The surface the binder covers is a helix of the target, together with the loops at its two ends and a neighbouring strand. It is a mixed patch: small and oily side chains run along the middle of the helix, charged ones gather towards its far end, and the strand offers backbone groups free to hydrogen-bond. The target is an ASCH domain-containing protein from Erwiniaceae, and the binder is a minibinder of 67 residues. Structures and outcomes alike are computed predictions here; nothing has been tested at the bench.

Target sequence: MQYLEIVPRLIPAVRNGTKRHTIRWQEGAVRCGPLTYINQQDPSERLVVWVTEVKTMSLSQAADYLGMSAEWPDPIMLAGMREHYPAIELDSAVVIIHHLSPAATQARFDAGDV

Starting binder sequence: SEEAIRRMLEMDDDSFLIAAAVFRAMVRRGEIFGDVKGNPELLQELEAKIEELAEKDPKYRSVEDIQ

The two are predicted to dock like this:
Amino acid sequence: MQYLEIVPRLIPAVRNGTKRHTIRWQEGAVRCGPLTYINQQDPSERLVVWVTEVKTMSLSQAADYLGMSAEWPDPIMLAGMREHYPAIELDSAVVIIHHLSPAATQARFDAGDV
Amino acid sequence: SEEAIRRMLEMDDDSFLIAAAVFRAMVRRGEIFGDVKGNPELLQELEAKIEELAEKDPKYRSVEDIQ
């Protein structure tokens, strides 16, 4: 079972389906299939999502790739990522992990043979 | 250090935000500089500026959604 920690403030958006990706740096390989988000400050709070795609690119490309160039210009993207990874740079290779909402993930389990 | 935080408060807004993110990461990881812990007023000034920036520009508020 693959797991990622997530900060509490991002959990509501994952739960309601508005956050369908996460940007990670040097946290190990993630593959398509089930993934459990674990609340960094409350390990009993967990959300299961289904990873549909994993892409690697430089951090400098991520905002454009995600359609967030207006909201996340380079200084904003760098500041946000530095809170999670103090040593990250714009040329760092990040992994963008796409996933279904928890509701869609549950629907896939309910409909699937696995 | 206390001097590093005072320099951060004198930076332009973008540079300040990037430096403040690193400081917050160090606090979360327990890597706090001892002389900074002894000056709560300086930490309050830092947090007040972060909030001020978030009120001025939606992009500064959007930074919290990143990851």

Two parts of the binder do the work in the starting model. Helix 2 lies along the target helix, with Asp14, Leu17, Ile18, Ala21, Val22 and Ala25 facing target residues from Pro75 to Pro86. Helix 5 and the tail after it cover the rest: Val63 meets target Ile76 and Ala79, Ile66 fills a pocket lined by target Trp72, Ile76, Met77, Gly80 and Met81, and Gln67 pairs with the target strand. Each mutant below is compared with the running best, which at first is this starting design.

The first mutant carries Ser62 to Glu and Gln67 to Ile. Ser62 hydrogen-bonds through its side chain to the backbone of target Glu71. Gln67 uses its own backbone to bond with target Lys19, Thr22 and Ile23, while its side chain reaches target Arg24, His84 and Tyr85. The double mutant is predicted to weaken binding greatly, and the running best stands. The model no longer places the binder with confidence, so there are no new contacts to read. One plausible factor is that isoleucine cannot replace the polar contacts of the Gln67 side chain.

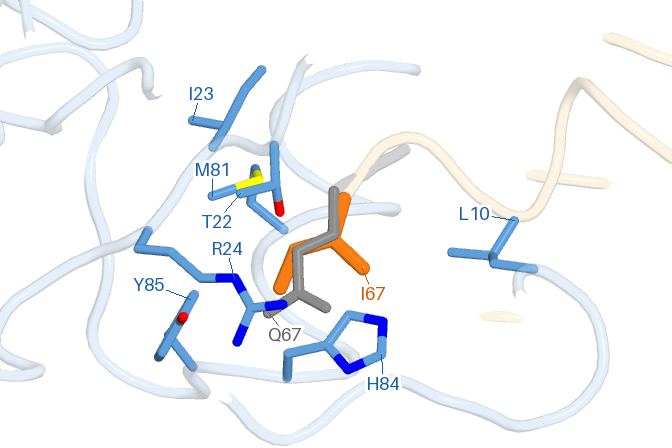
Gln67 to Ile on the binder, old side chain gray and new one orange, near target residues Ile23, Arg24, His84 and Tyr85 in blue. Dashes in these pictures mark polar contacts in a single prediction; the text follows the consensus of the predictions, so the two can differ.

The next mutant combines Ser62 to Asn, Ile66 to Met and Gln67 to Tyr. Ile66, besides filling its pocket, makes a backbone hydrogen bond to target His84. The modelled interaction gets weaker, and the running best is kept. Again the binder has no reliable placement. With three substitutions at once, the loss cannot be pinned on any of them.

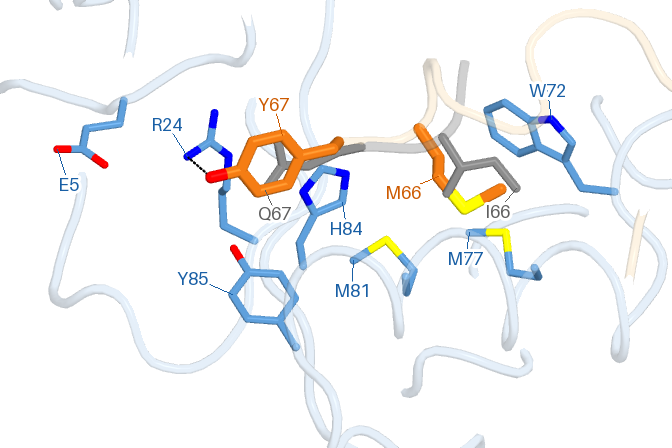
Gln67 to Tyr and Ile66 to Met on the binder, near target residues Arg24, Trp72, Met77, Met81 and His84.

Now helix 2 changes along with helix 5: Leu17 to Phe, Val22 to Ala and Glu64 to Leu. Leu17 rests on target Ala79, Val22 on target Arg82 and Pro86, and Glu64 makes a backbone hydrogen bond to target Arg9. This mutant is inferior by the score and is set aside. Its pose is too uncertain to interpret, though leucine does remove a negative charge that sits near the positive Arg9.

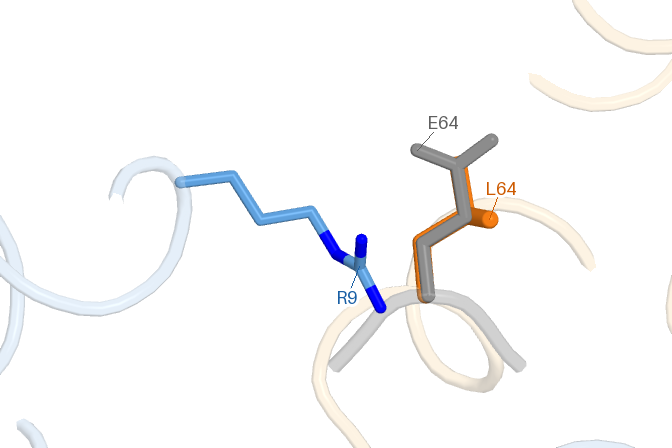
Glu64 to Leu on the binder, beside target Arg9.

Another triple mutant has Val63 to Gln, Ile66 to Val and Gln67 to Lys. Val63 contributes oily contact with target Ile76 and Ala79. The combination is computed to be unfavorable, so the running best does not change. No trustworthy interface remains to examine. A likely contributor is the lysine, which brings a positive charge towards target Arg24.

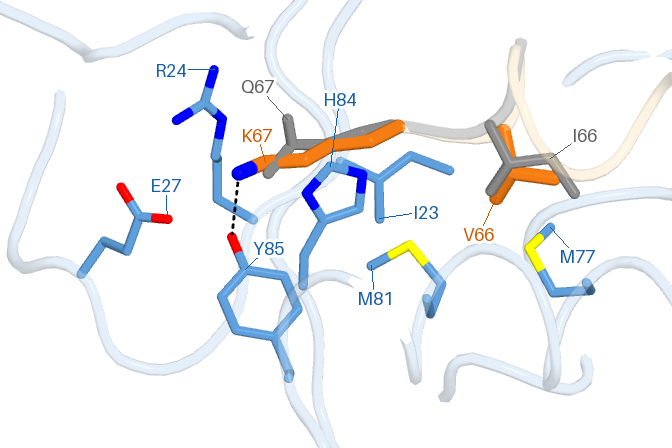
Gln67 to Lys and Ile66 to Val on the binder, near target residues Arg24, Met77, Met81, His84 and Tyr85.

A single substitution follows: Ser62 to Ala, which gives up the side-chain hydrogen bond to the backbone of target Glu71. The mutant is predicted to strengthen binding and becomes the running best. Ala62 makes only slight contact with target Glu71 and Trp72. Perhaps a small nonpolar side chain suits this spot beside a tryptophan better than a hydroxyl that must keep a partner.

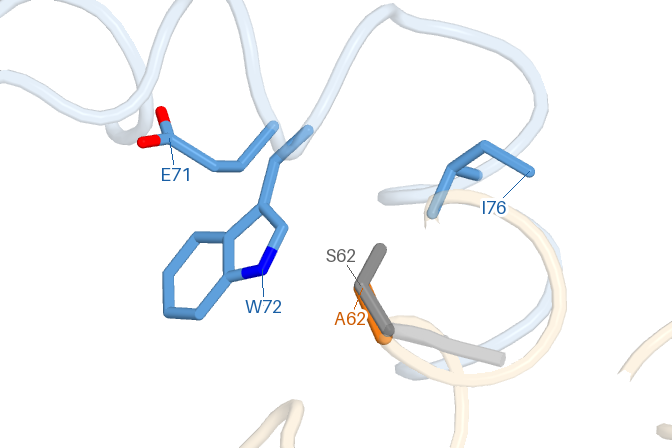
Ser62 to Ala on the binder, near target residues Glu71, Trp72 and Ile76.

On that background, Ile18 to Val is tried alone. Ile18 lies against target Pro75 and Ala79 in the middle of helix 2. The mutant is inferior by the score, and the running best keeps Ile18. Val18 touches target Leu78, Ala79 and Arg82 but loses Pro75, which fits its shorter side chain. Elsewhere, binder Arg29 gains a hydrogen bond to the backbone of target His84, and binder Arg24 loses its contact with target Glu83.

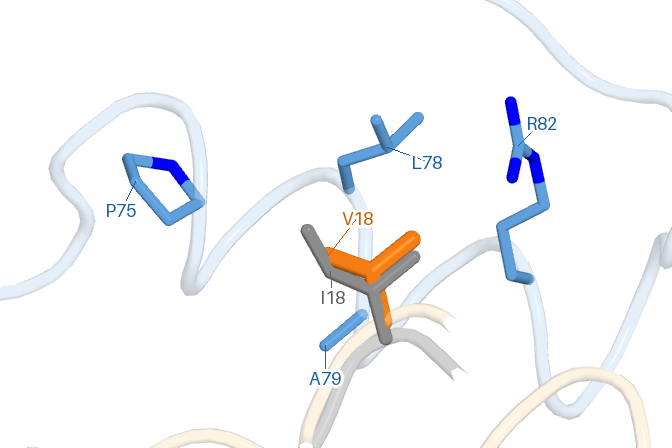
Ile18 to Val on the binder, near target residues Pro75, Leu78, Ala79 and Arg82.

The next mutant trims two valines: Val22 to Gly and Val63 to Ala. In the running best, Val22 sits on target Arg82, and Val63 on target Ile76 and Ala79. The pair is predicted to be strongly beneficial, and the running best now carries both. The new residues themselves make only faint contact, Gly22 with target Arg82 and Pro86, and Ala63 with target Ile76 and Gly80. Binder Met26, however, now reaches target Pro86. Less bulk may let the two surfaces fit better, although glycine usually costs a helix some stability.

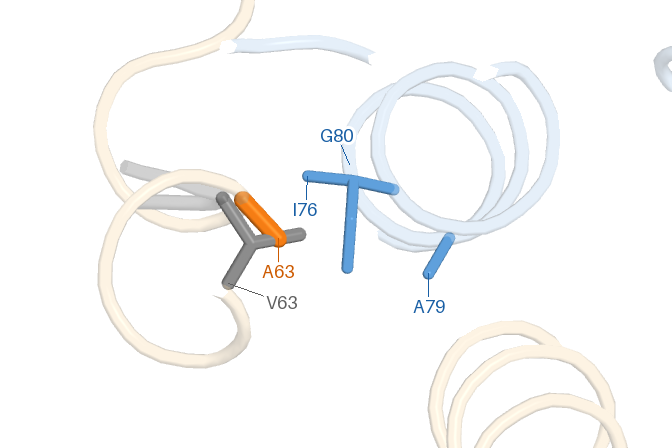
Val63 to Ala on the binder, near target residues Ile76, Ala79 and Gly80.

Ile18 to Val returns on this new background, joined by Ala54 to Met and Lys56 to Arg. Ile18 now touches target Pro75, Leu78, Ala79 and Arg82, while residues 54 and 56, on helix 4, have no steady contact with the target. The triple mutant is superior by the score, and all three substitutions are carried forward. Val18 keeps all four of its neighbours, including the Pro75 it lost before. Which substitution brings the gain is not resolved.

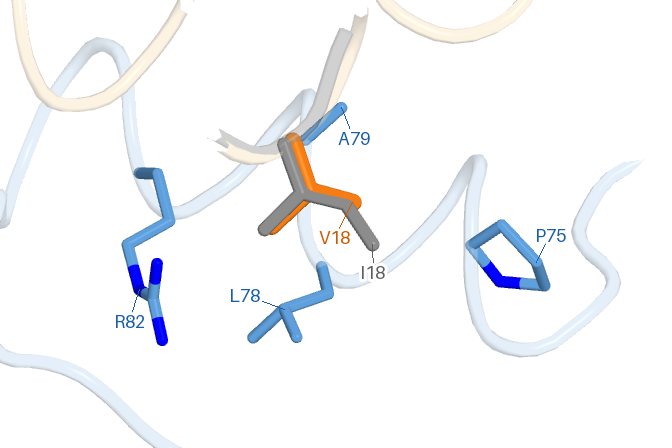
Ile18 to Val on the binder, near target residues Pro75, Leu78, Ala79 and Arg82, in the later background.

Next come Ala21 to His, Arg24 to Tyr and Ile66 to Val. Ala21 touches target Ala79, Arg82 and Glu83, and binder Arg24 forms a salt bridge with target Glu83. The modelled interaction gets much weaker, and the mutant is dropped. His21 keeps only Ala79, Tyr24 touches nothing steadily, and Val66 loses both target Ile76 and the backbone bond to His84. The salt bridge from binder Arg28 to Glu83 goes too. Losing positive charge opposite Glu83 is one likely cost.

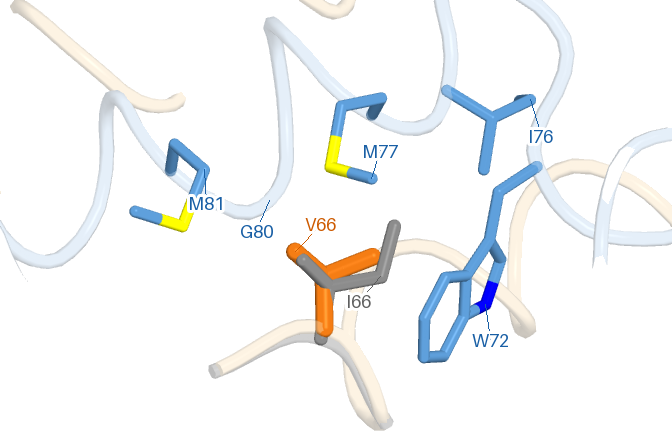
Ile66 to Val on the binder, near target residues Trp72, Ile76, Met77, Gly80 and Met81.

The following mutant changes charge at three places: Ala21 to Arg, Arg24 to Asn and Gln67 to Glu. It is predicted to be strongly deleterious, and the running best holds. Yet the model shows new contacts. Arg21 pairs with target Glu83, and Glu67 keeps its backbone bonds while forming a salt bridge with target Arg24 and a side-chain bond to the backbone of Val7. Against this, Asn24 has no steady contact, Arg28 loses its salt bridge, and Arg21 sits close to target Arg9, where like charges should repel.

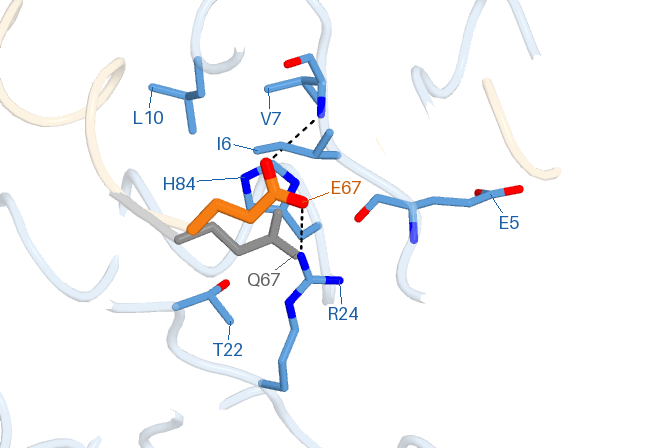
Gln67 to Glu on the binder, near target residues Ile6, Val7, Leu10, Arg24 and His84.

Gly22 to Gln is now paired with Ala62 to Ile, two positions where the running best has only light contact. The mutant is computed to be highly unfavorable and is discarded. Gln22 hydrogen-bonds to target Arg82 and to the backbone of Pro86, and Ile62 rests on target Ile76. The contacts look richer, so they do not explain the loss; crowding by the larger side chains is one possibility.

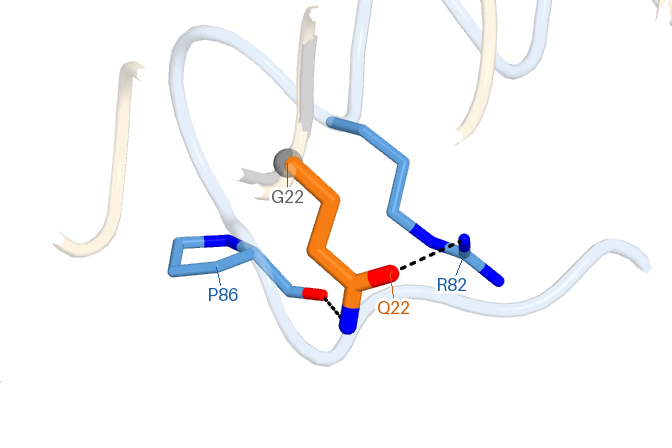
Gly22 to Gln on the binder, near target residues Arg82 and Pro86.

Ala63 to Arg comes together with Ile66 to Leu. The double mutant is predicted to weaken binding, and the running best is unchanged. Arg63 makes only glancing contact, now including target Glu83. Leu66 keeps its backbone bond to His84 but loses target Ile76, and Gln67 loses its backbone bond to Lys19. A long charged side chain probably fits poorly beside Ile76.

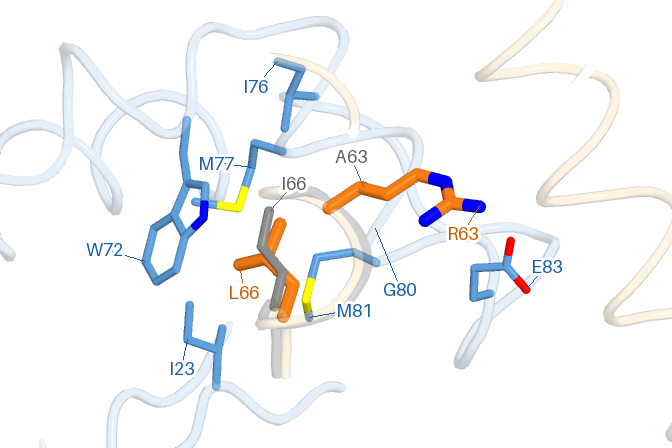
Ile66 to Leu and Ala63 to Arg on the binder, near target residues Trp72, Ile76, Met77, Gly80, Met81 and Glu83.

Val18 to Ile, Arg28 to His and Tyr60 to Thr form the next mutant. Arg28 holds target Glu83 by a salt bridge and by a side-chain bond to its backbone, and Tyr60 covers target Ile76. The modelled interaction gets far weaker, so none of the three is kept. The placement is no longer dependable. Histidine's weaker positive charge and threonine's smaller surface are both plausible contributors.

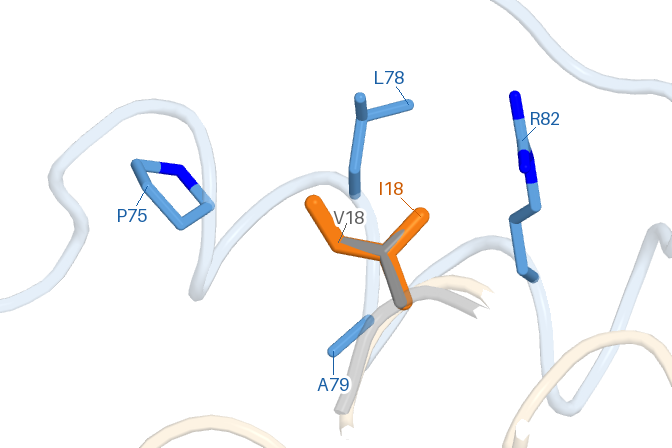
Val18 to Ile on the binder, near target residues Pro75, Leu78, Ala79 and Arg82.

Next, Ala25 to Phe is combined with Glu64 to Leu. Ala25 lies against target Glu83 and Pro86. The mutant is much inferior by the score and goes no further. Phe25 adds target His84 to its contacts, and Leu64 keeps the backbone bond to target Arg9. But binder Arg29 loses both its bond to the backbone of His84 and its contact with Pro86, perhaps because the bulky ring crowds it.

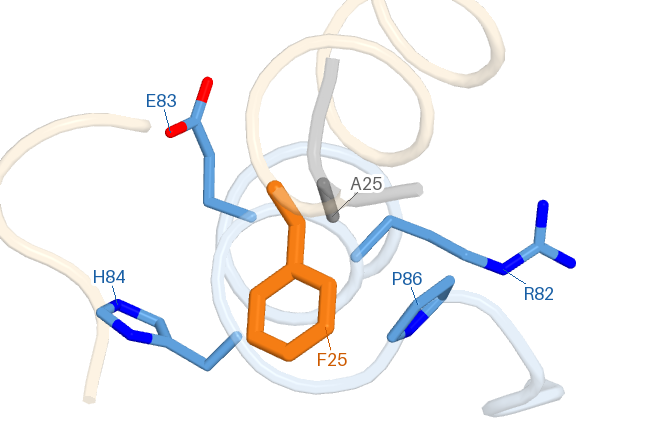
Ala25 to Phe on the binder, near target residues Arg82, Glu83, His84 and Pro86.

Gly38 to Ala, alone, lies on helix 3, away from the target. It is predicted to be neutral, and the running best stays as it is. Ala38 makes no steady target contact either, which fits the result, although Arg29 loses its hydrogen bond to His84.

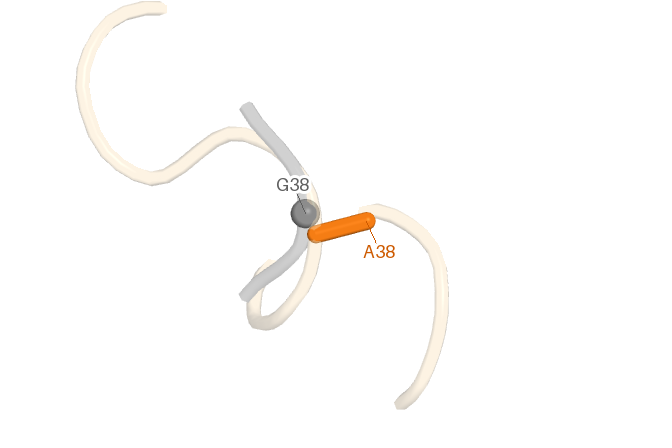
Gly38 to Ala on the binder, with no target residue close enough to draw.

Asp14 to Tyr is also a lone substitution, at the start of the helix 2 contact, where Asp14 touches target Pro75. It is predicted to weaken binding greatly and is rejected. Tyr14 reaches both Pro75 and Ile76, but Tyr60 loses its own contact with Ile76. The new ring may be competing for the same oily spot.

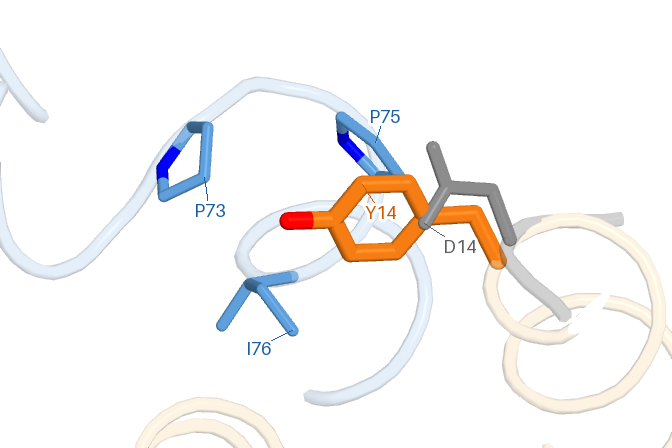
Asp14 to Tyr on the binder, near target residues Pro73, Pro75 and Ile76.

Asp14 to Asn then appears with Glu64 to Ala and Ile66 to Met. This mutant, too, is computed to be strongly unfavorable, and the running best remains. Asn14 still touches Pro75, Ala64 keeps the backbone bond to Arg9, and Met66 keeps every contact of Ile66. The contacts do not account for the loss, though two negative charges are gone.

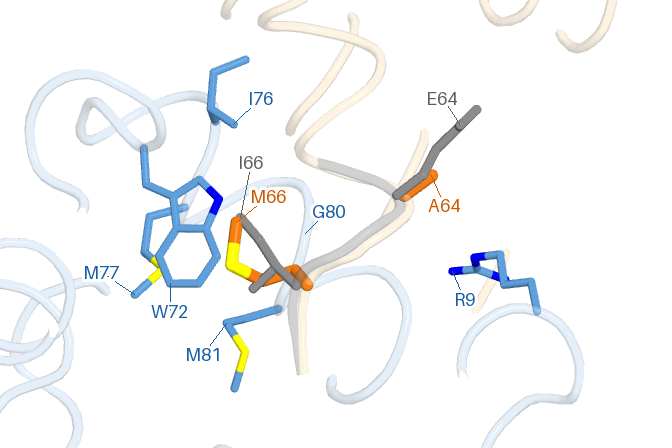
Ile66 to Met and Glu64 to Ala on the binder, near target residues Arg9, Trp72, Ile76, Met77, Gly80 and Met81.

Ala63 to Val restores the starting residue at that position, alone. The outcome is about level with the running best, which is retained. Val63 has firmer contact with target Ile76, but Arg29 loses its bond to the backbone of His84; the two changes may offset each other.

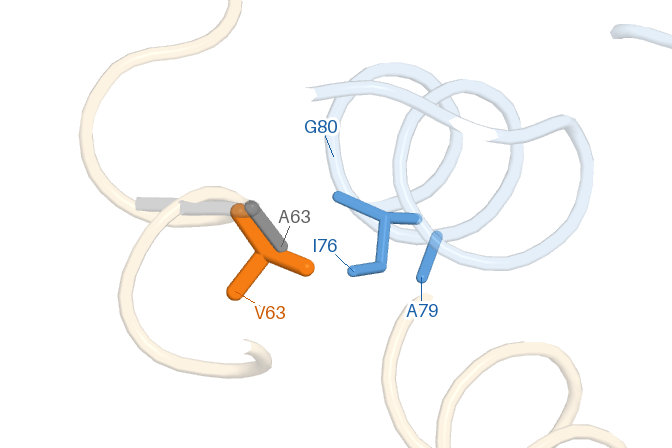
Ala63 to Val on the binder, near target residues Ile76, Ala79 and Gly80.

Lys59 to Met replaces a side chain that lies on target Ile76. The mutant is predicted to be deleterious, and Lys59 stays. Met59 touches both Pro73 and Ile76, so lost contact is not the explanation; the missing positive charge may matter.

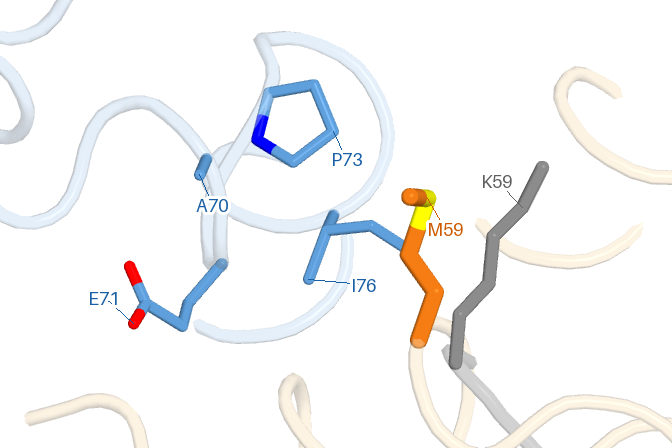
Lys59 to Met on the binder, near target residues Ala70, Glu71, Pro73 and Ile76.

The overall best is therefore the mutant with Ile18 to Val, Val22 to Gly, Ala54 to Met, Lys56 to Arg, Ser62 to Ala and Val63 to Ala. It is predicted to bind far more strongly than the starting design.

Final binder sequence: SEEAIRRMLEMDDDSFLVAAAGFRAMVRRGEIFGDVKGNPELLQELEAKIEELMERDPKYRAAEDIQ

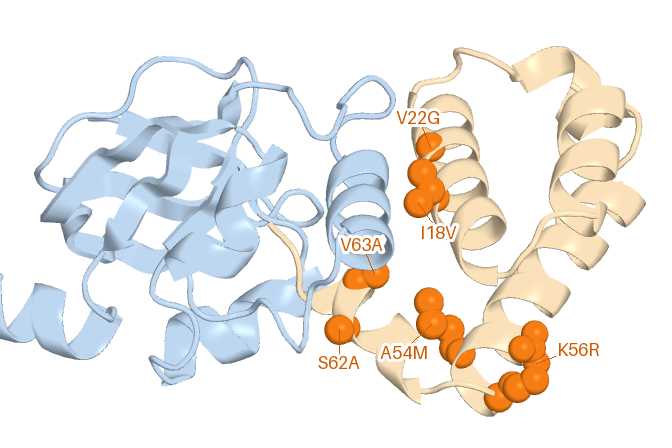
The whole final complex, target pale blue and binder pale orange, with side chains that differ from the start as orange spheres.

What does this target want from a binder? The predictions favor a slim helix 2 against the target helix. Small residues at 21, 22 and 25 go with the best design, and every larger replacement there sits in a losing mutant, though never alone. Glycine at 22 arrived with alanine at 63; since valine at 63 later proves neutral, glycine may deserve more of that gain. At 18, a medium-sized oily residue is needed, but whether valine or isoleucine is better depends on the background.

Around target Glu83, the predictions favor positive charge from binder Arg24 and Arg28, with Arg29 close by at His84 and Pro86. At the other end, Asp14 and Lys59 are best left alone, as tyrosine and methionine lose there as single substitutions. Alanine is the one clear single gain at 62.

In the tail, isoleucine at 66 fills the oily pocket and glutamine at 67 joins backbone pairing to polar side-chain contacts. No replacement at either position appears in a winning mutant, but none is tested alone, so this advice stays provisional, as does keeping Glu64 near target Arg9. Things to avoid are bulk where the helices meet closely, positive charge near target Arg9 or Arg24, and the assumption that more contacts mean stronger predicted binding.